We start from a minibinder of 76 residues, modelled against a DUF1569 domain-containing protein from Flammeovirga.

The target's sequence is: MEIIDLVNQLSHYNKPNILLKKKSKVSAVGVDWHLYHSILSINKICEALLISNPNLFMSHFNIKWWIIKMIKKFPRGKAKAPKYVTNFGTIDQVIVDMEIEKSYQLLIDIDQLSTKHYFKHFVFGDLPLNDAKKLMMIHTQHHIDIIEDIIRN

The starting binder's sequence is: MYSFDDLSDDEKEDAIEILDDYFDDYGFSGSFDEEELEEFFELFSKYVSGEISKSEFIDELANNGLFPYAKIFLRQ

Structure prediction before any mutation:
Amino acid sequence: MEIIDLVNQLSHYNKPNILLKKKSKVSAVGVDWHLYHSILSINKICEALLISNPNLFMSHFNIKWWIIKMIKKFPRGKAKAPKYVTNFGTIDQVIVDMEIEKSYQLLIDIDQLSTKHYFKHFVFGDLPLNDAKKLMMIHTQHHIDIIEDIIRN
Amino acid sequence: MYSFDDLSDDEKEDAIEILDDYFDDYGFSGSFDEEELEEFFELFSKYVSGEISKSEFIDELANNGLFPYAKIFLRQ
């Protein structure tokens, strides 16, 4: 499975009746948040890869990333990430479509990069191209699984 | 690949933190202690290296009193 397949799957959730769905037992935020957060995260990682200087990449071992990479899932525990502020306006179908269209081009653009282009993750450190792709896969699948739990009858 | 003894104290704390987050997802209370972490790390390293299969890894976790942690891997 490739990142593009997950973006196509995210695109399937971009419908007004699905975007509005919430299930507090599953997540404090709704489908719209998970979808938009996922696509923004893909795009931010791709943009960081594209502007990175591969000569500045510093490889190092990170035990948390190693465990996540081997398990191939993020845990769903209480958020340790910064609280997302939602006062930047609404998340609607048009805004999501614009970010999805950006993703398609960015994913093409990163195919040209060398293996030492990197994404600086504040927890995991510098992730080279292949690990950044794995992060995008694992992180996006995590939120897709949450979306599916929200929409499941 | 590092051995367990090569991990710094900070690395051990980070490993406990992330494994505890998975443990919480399955509704288990408690935390890895260092002894449990050592046993888990040794088995997990063998699994990652291909020395043992996934099913062997799960069985060894259960046999060593680490069965709650085996649930992380049972339905993959």

The binder sits against a largely hydrophobic helical stretch of the target and its flanking loops. Binder helix 1 lays Ile18, Leu19 and Tyr22 across a patch formed by the target's Ile67, Ile68, Ile71, Phe74 and Pro75, with acidic residues near the target's Lys64 and Arg76. Helix 2 covers the target's Trp66 and Met70, helix 4 reaches its Ile71, and the binder's N-terminal loop meets its Phe61.

Every structure and change in binding here is computed, and none is measured. We make each mutant from the best design so far, which we call the reference, and compare the two.

We begin with Ala15→Gly in binder helix 1, where the alanine just grazes the target's Ile63 and Ile67. This is predicted to be a strongly affinity-reducing change, and the mutant has no reliable bound pose. Glycine removes a methyl group and loosens the backbone, so it probably destabilizes the helix that carries much of the interface.

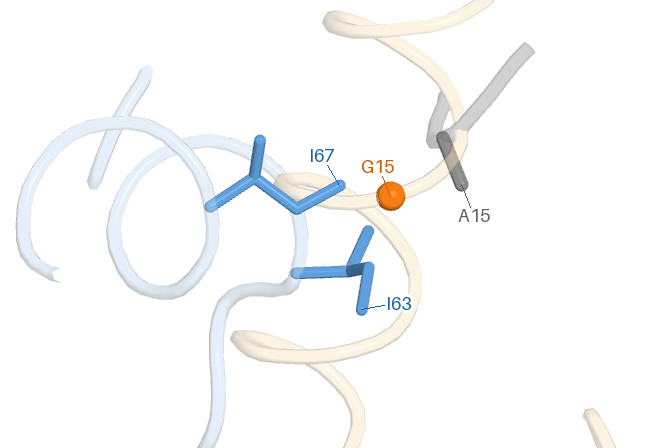
Ala15→Gly is overlaid on the reference pose near the target's Ile63 and Ile67, with the old side chain gray, the new residue orange and target residues blue. Dashes in these pictures mark polar contacts in a single prediction; the text counts only contacts that most of the models share.

Next is Gln76→Arg, at the binder's C-terminus, where glutamine brushes the target's Ile71 and Lys73. With arginine installed, we expect a roughly equivalent binder. The new side chain only skims Lys73, which suggests that this position is too peripheral for the added charge to matter. The reference stays.

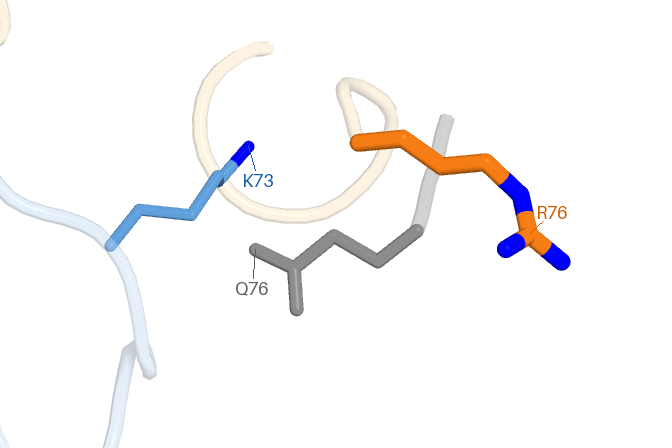
Gln76→Arg is shown near the target's Lys73, with the old binder overlaid on the new pose.

At the other end of the binder, Met1→Pro replaces a loop residue with no lasting target contact. This mutant's predicted engagement with the target intensifies, and it becomes the reference. Pro1 rests on the target's Phe61, and the binder's Leu7 now meets the target's Ile63. Proline restricts the backbone and stacks well on aromatic rings, so it may help a loose terminus settle.

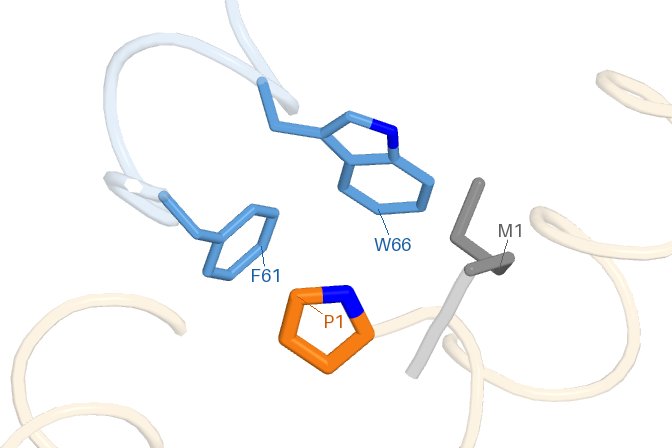
Met1→Pro is shown with the target's Phe61 and Trp66.

Now take Tyr22→Met in helix 1. The tyrosine lies against the target's Ile71, Lys73, Phe74 and Pro75, and hydrogen-bonds to the Lys73 backbone. Introducing methionine lowers the predicted affinity. It keeps Ile71 and Pro75 and reaches Ile67 and Ile68, but gives up Lys73, Phe74 and the hydrogen bond. Elsewhere, the binder's Asp21 gains the target's Lys78, while Leu7 leaves the target's Ile63. The flexible chain seems to drift toward the target's helix, leaving its loop less well covered.

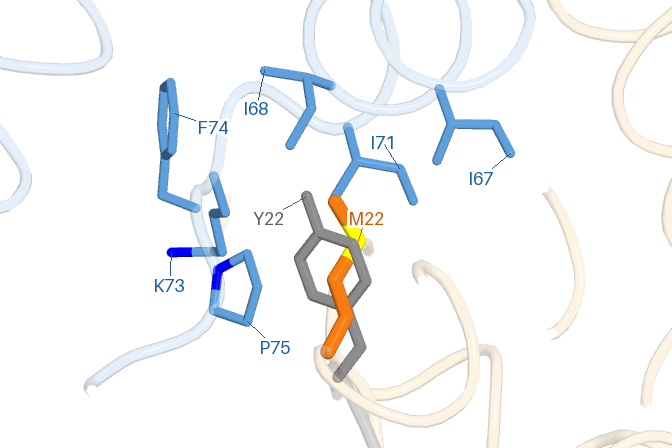
Tyr22→Met is shown among the target's Ile67, Ile68, Ile71, Lys73, Phe74 and Pro75.

Glu11→Gly and Glu17→His come together in helix 1. Glu11 leans on the target's Ile63, and Glu17 forms a salt bridge with its Lys64. Placed in the reference, the pair shifts predicted binding very unfavorably, leaving no dependable pose. Glycine could weaken the helix, and histidine cannot supply the negative charge, but we cannot separate these effects.

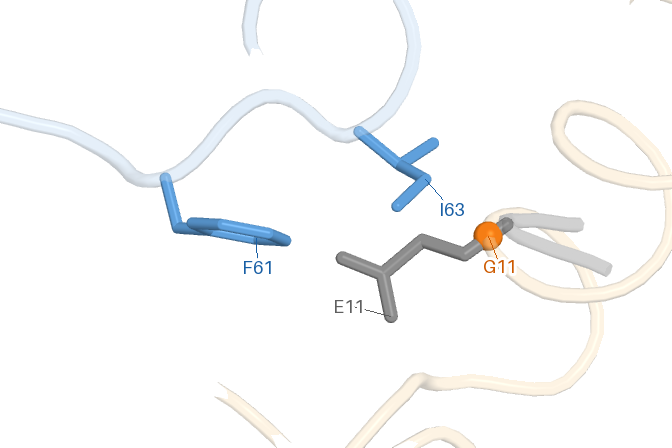
Glu11→Gly is shown beside the target's Phe61 and Ile63.

Asp14→Gln changes another helix 1 residue that sits against the target's Lys64. The model rates this an affinity-reducing change. Glutamine still touches Lys64, though the binder's Leu7 loses the target's Ile63. A short acidic side chain plausibly complements the lysine better than a longer, neutral one.

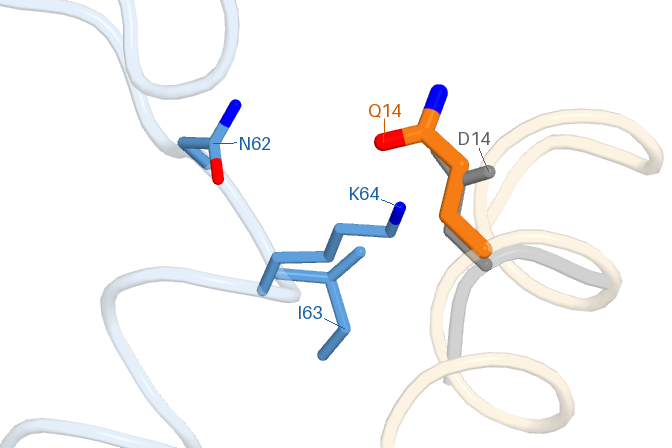
Asp14→Gln is shown with the target's Asn62, Ile63 and Lys64.

Further along that helix is Leu19→Val, where the leucine contacts the target's Ile67. With valine installed, we expect a far inferior binder, and no convincing pose emerges. Valine is shorter and branches next to the backbone, which suits a helix poorly. Hydrophobic character alone is apparently not enough here.

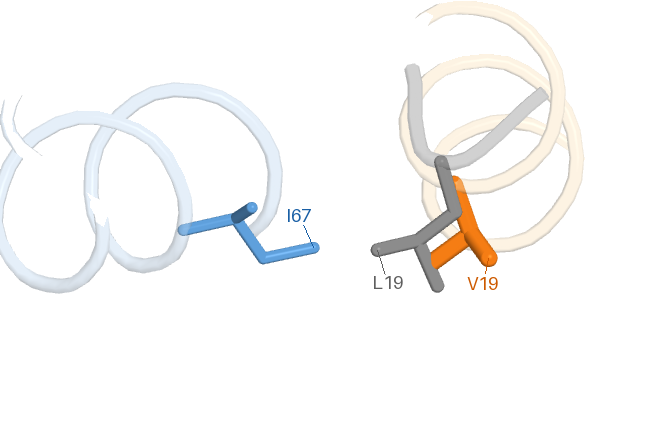
Leu19→Val is shown next to the target's Ile67.

Asp25→Ile comes near the end of helix 1. The aspartate rests on the target's Pro75 and Arg76 and hydrogen-bonds to the Arg76 backbone. The mutant's predicted engagement fades. Isoleucine touches the same residues, but the hydrogen bond is gone. The likely cost is replacing a backbone partner, and a negative charge near arginine, with plain hydrocarbon.

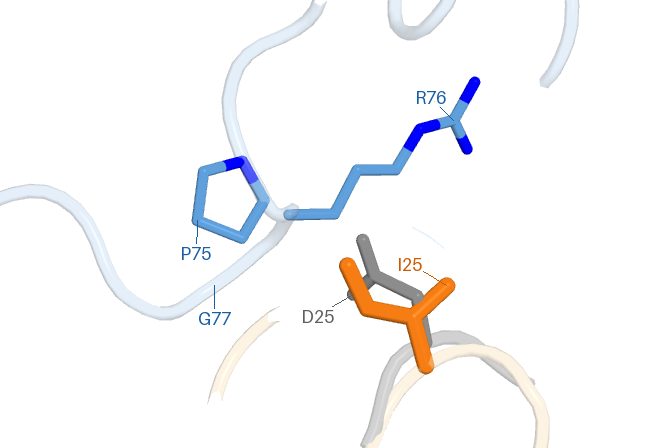
Asp25→Ile is shown with the target's Pro75, Arg76 and Gly77.

Then we have Leu7→Ala with Phe73→Ala. The binder's Leu7, in the N-terminal loop, meets the target's Ile63, while its Phe73, in helix 4, meets the target's Ile71. Introducing both sharply lowers the predicted affinity, and the model cannot place the binder with confidence. Each mutation removes hydrophobic bulk that may support the fold as well as the interface, so either could be responsible.

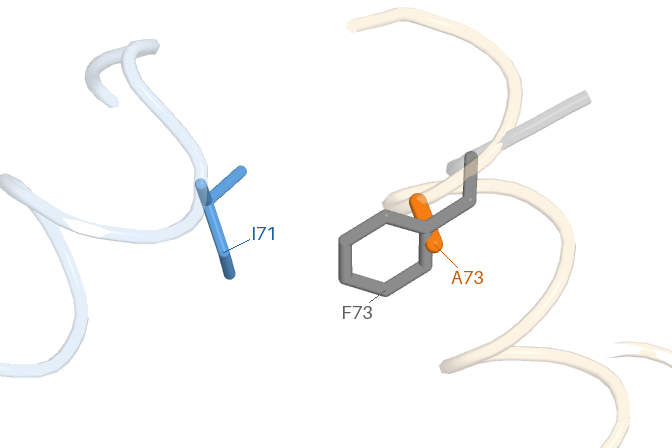
Phe73→Ala is overlaid on the reference pose beside the target's Ile71.

Pro1→Val and Asp14→Ala alter the binder residues lying on the target's Phe61 and Lys64, respectively. Together they shift computed binding heavily for the worse, with no trustworthy pose. Losing the proline ring and losing the acid both fit what we have seen, although this mutant cannot tell us their shares.

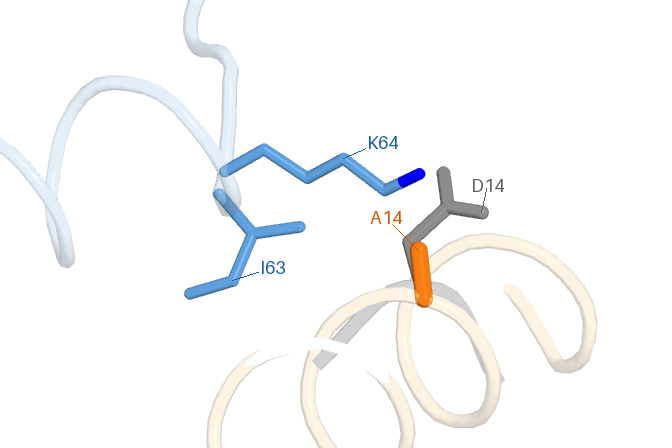
Asp14→Ala is shown near the target's Ile63 and Lys64.

Asp14→Glu is paired with Ser45→Asp. The binder's Asp14 contacts the target's Lys64, and Ser45, in helix 2, lightly touches the target's Trp66. This is predicted to be a strongly affinity-reducing combination, again without a reliable pose. Glutamate keeps the charge, so its extra length may matter, or the trouble may be a new acid beside the tryptophan.

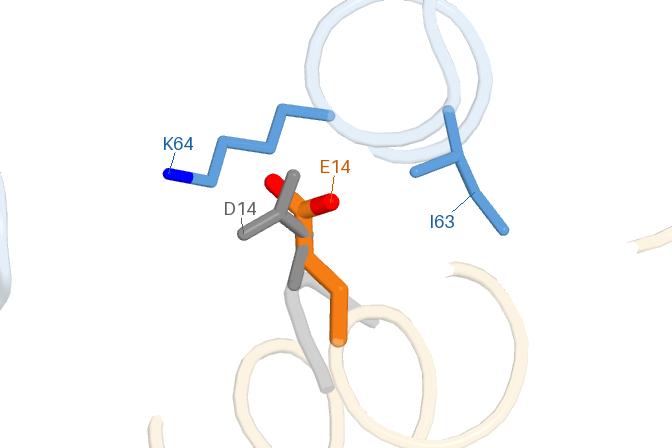
Asp14→Glu is shown near the target's Ile63 and Lys64.

Consider Phe44→Leu with Phe73→Lys. In helix 2, Phe44 covers the target's Trp66, Ile67 and Met70, while the binder's Phe73 lies on the target's Ile71. With these installed, the binder is expected to be much inferior. Leu44 keeps Trp66 and Met70 but loses Ile67, and Lys73 of the binder makes no stable target contact. Thinner hydrophobic coverage is a reasonable explanation, without singling out either mutation.

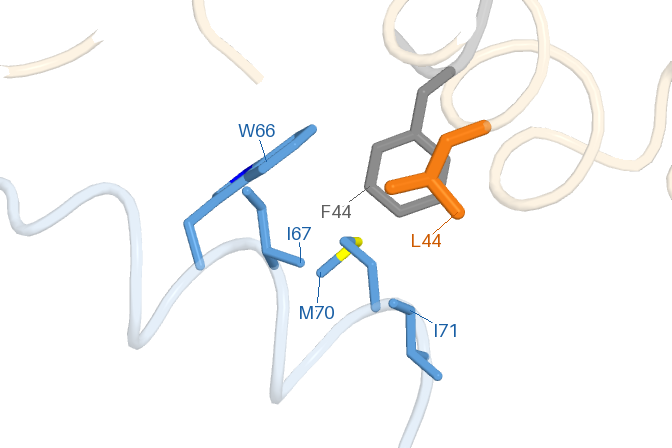
Phe44→Leu is shown with the target's Trp66, Ile67, Met70 and Ile71.

Tyr2→Glu and Phe44→Tyr change a binder loop residue that has no persistent contact in the reference, along with that same helix 2 phenylalanine. Predicted engagement weakens. Glu2 stays off the target, and Tyr44 holds the target's Trp66 and Met70 but not Ile67. The binder's Phe40 picks up Met70 as its Val48 lets go. The added hydroxyl may disturb this hydrophobic fit, though the glutamate could also contribute.

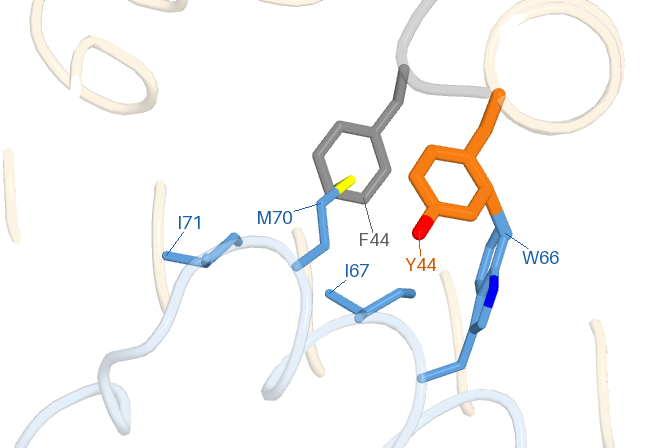
Phe44→Tyr is shown with the target's Trp66, Ile67, Met70 and Ile71.

Now Tyr22→Gln is combined with Ile72→Lys. The binder's Tyr22 spans the target's Ile71 and the loop from Lys73 to Pro75, and Ile72, in helix 4, grazes that same Ile71. Introducing the pair greatly lowers the predicted affinity, and no credible pose remains. Both mutations bring polar groups to a hydrophobic patch, which probably makes it harder to bury.

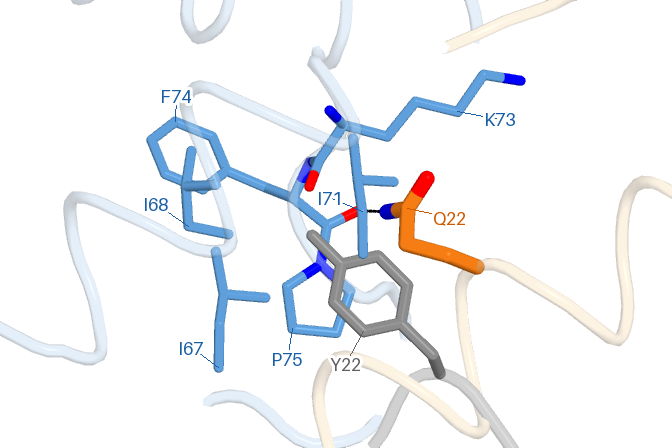
Tyr22→Gln is shown among the target's Ile67, Ile68, Ile71, Lys73, Phe74 and Pro75.

Tyr2→Pro comes with Tyr22→Leu. Again, the binder's Tyr2 has no regular contact, while Tyr22 covers the target's Ile71 and loop and bonds to its Lys73 backbone. The pair shifts predicted binding favorably and gives us a new reference. Pro2 lies on the target's Phe61, and Pro1 gains its Trp66. Leu22 contacts the target's Ile68, Lys73, Phe74 and Pro75, while the binder's Asp21 reaches the target's Lys78 and Asp24 forms a salt bridge with it.

So the tyrosine's hydrogen bond is dispensable, at least in this combination. Unlike methionine, leucine keeps hold of Lys73 and Phe74 on the target, but the gain could equally come from a stiffer N-terminus.

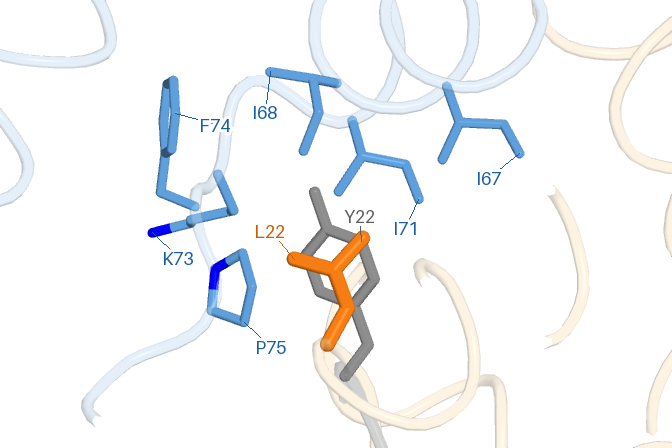
Tyr22→Leu is shown among the target's Ile67, Ile68, Ile71, Lys73, Phe74 and Pro75.

Glu17→Pro replaces the helix 1 residue that leans on the target's Lys64 and forms a salt bridge with it. This is computed to be a severely affinity-reducing change. Pro17 makes no lasting contact, the binder's Ile18 loses the target's Ile67 and Pro75, and Leu22 loses the target's Ile68. New contacts from the binder's Pro1, Phe41 and Ser45 do not compensate. Besides removing the charge, proline lacks the backbone hydrogen a helix needs, so it probably distorts the neighboring packing.

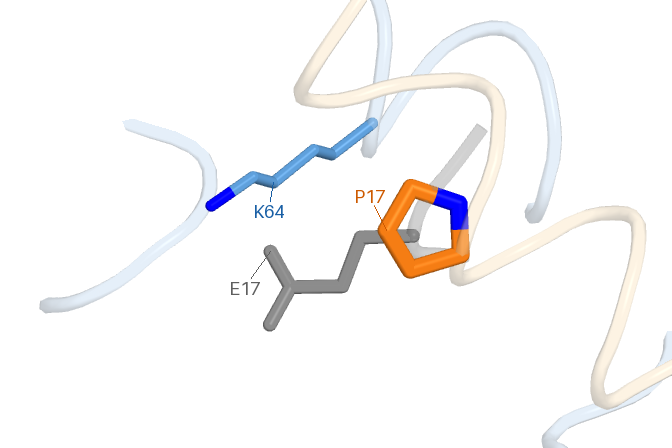
Glu17→Pro is shown beside the target's Lys64.

Glu11→Gln is paired with Phe41→Tyr. The binder's Glu11 now only brushes the target's Phe61 and Ile63, and Phe41, in helix 2, rests on the target's Trp66. With both installed, we expect a superior binder, and it becomes the reference. Gln11 keeps the same light contacts, Tyr41 touches Ile63 as well as Trp66, and the binder's Pro1 regains the target's Phe61. Wider aromatic coverage may help, as may removing a charge beside hydrophobic residues, but neither is isolated.

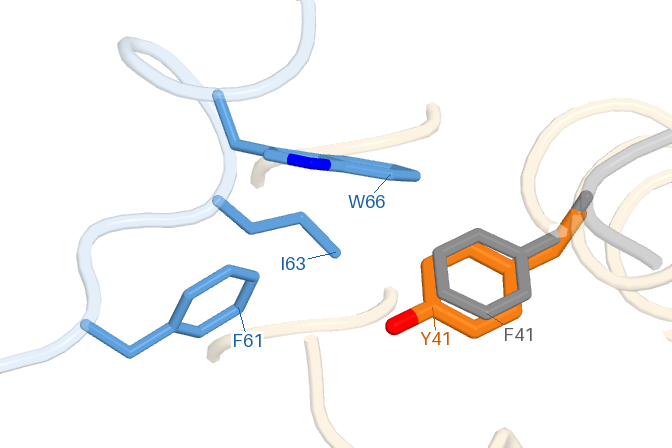
Phe41→Tyr is shown with the target's Phe61, Ile63 and Trp66.

That mutant is the overall best, carrying Met1→Pro, Tyr2→Pro, Glu11→Gln, Tyr22→Leu and Phe41→Tyr. Its predicted binding is far better than the starting design's, and its interface is modelled with confidence.

The final sequence is: PPSFDDLSDDQKEDAIEILDDLFDDYGFSGSFDEEELEEFYELFSKYVSGEISKSEFIDELANNGLFPYAKIFLRQ

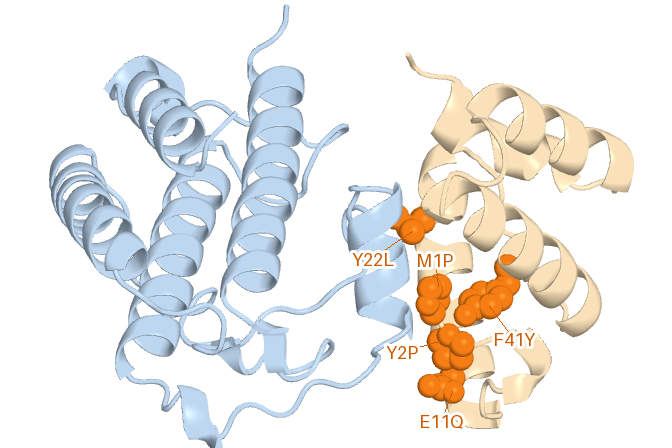
The final complex shows the target in pale blue and the binder in pale orange, with side chains that differ from the start as orange spheres.

What does this target want from a binder? The predictions favor hydrophobic coverage bordered by acids. On helix 1, Ile18, Leu19 and Leu22 cover the target's Ile67, Ile68, Phe74 and Pro75, with Ala15 against its Ile63. The binder's Tyr41, Phe44 and Val48 cover the target's Trp66 and Met70, and its Ile72 and Phe73 meet the target's Ile71. At the N-terminus, prolines suit the target's Phe61, and Leu7 its Ile63. Around the edge, the binder's Asp14 and Glu17 face the target's Lys64, Asp24 pairs with its Lys78, and Asp25 bonds to its Arg76 backbone.

The predictions argue against glycine or proline within helix 1, shortening Leu19, and removing the acids at binder positions 14, 17 and 25. With less certainty, because those mutations came in pairs, they also disfavor shrinking Phe44 or Phe73 and putting polar side chains at binder positions 22, 44, 72 and 73.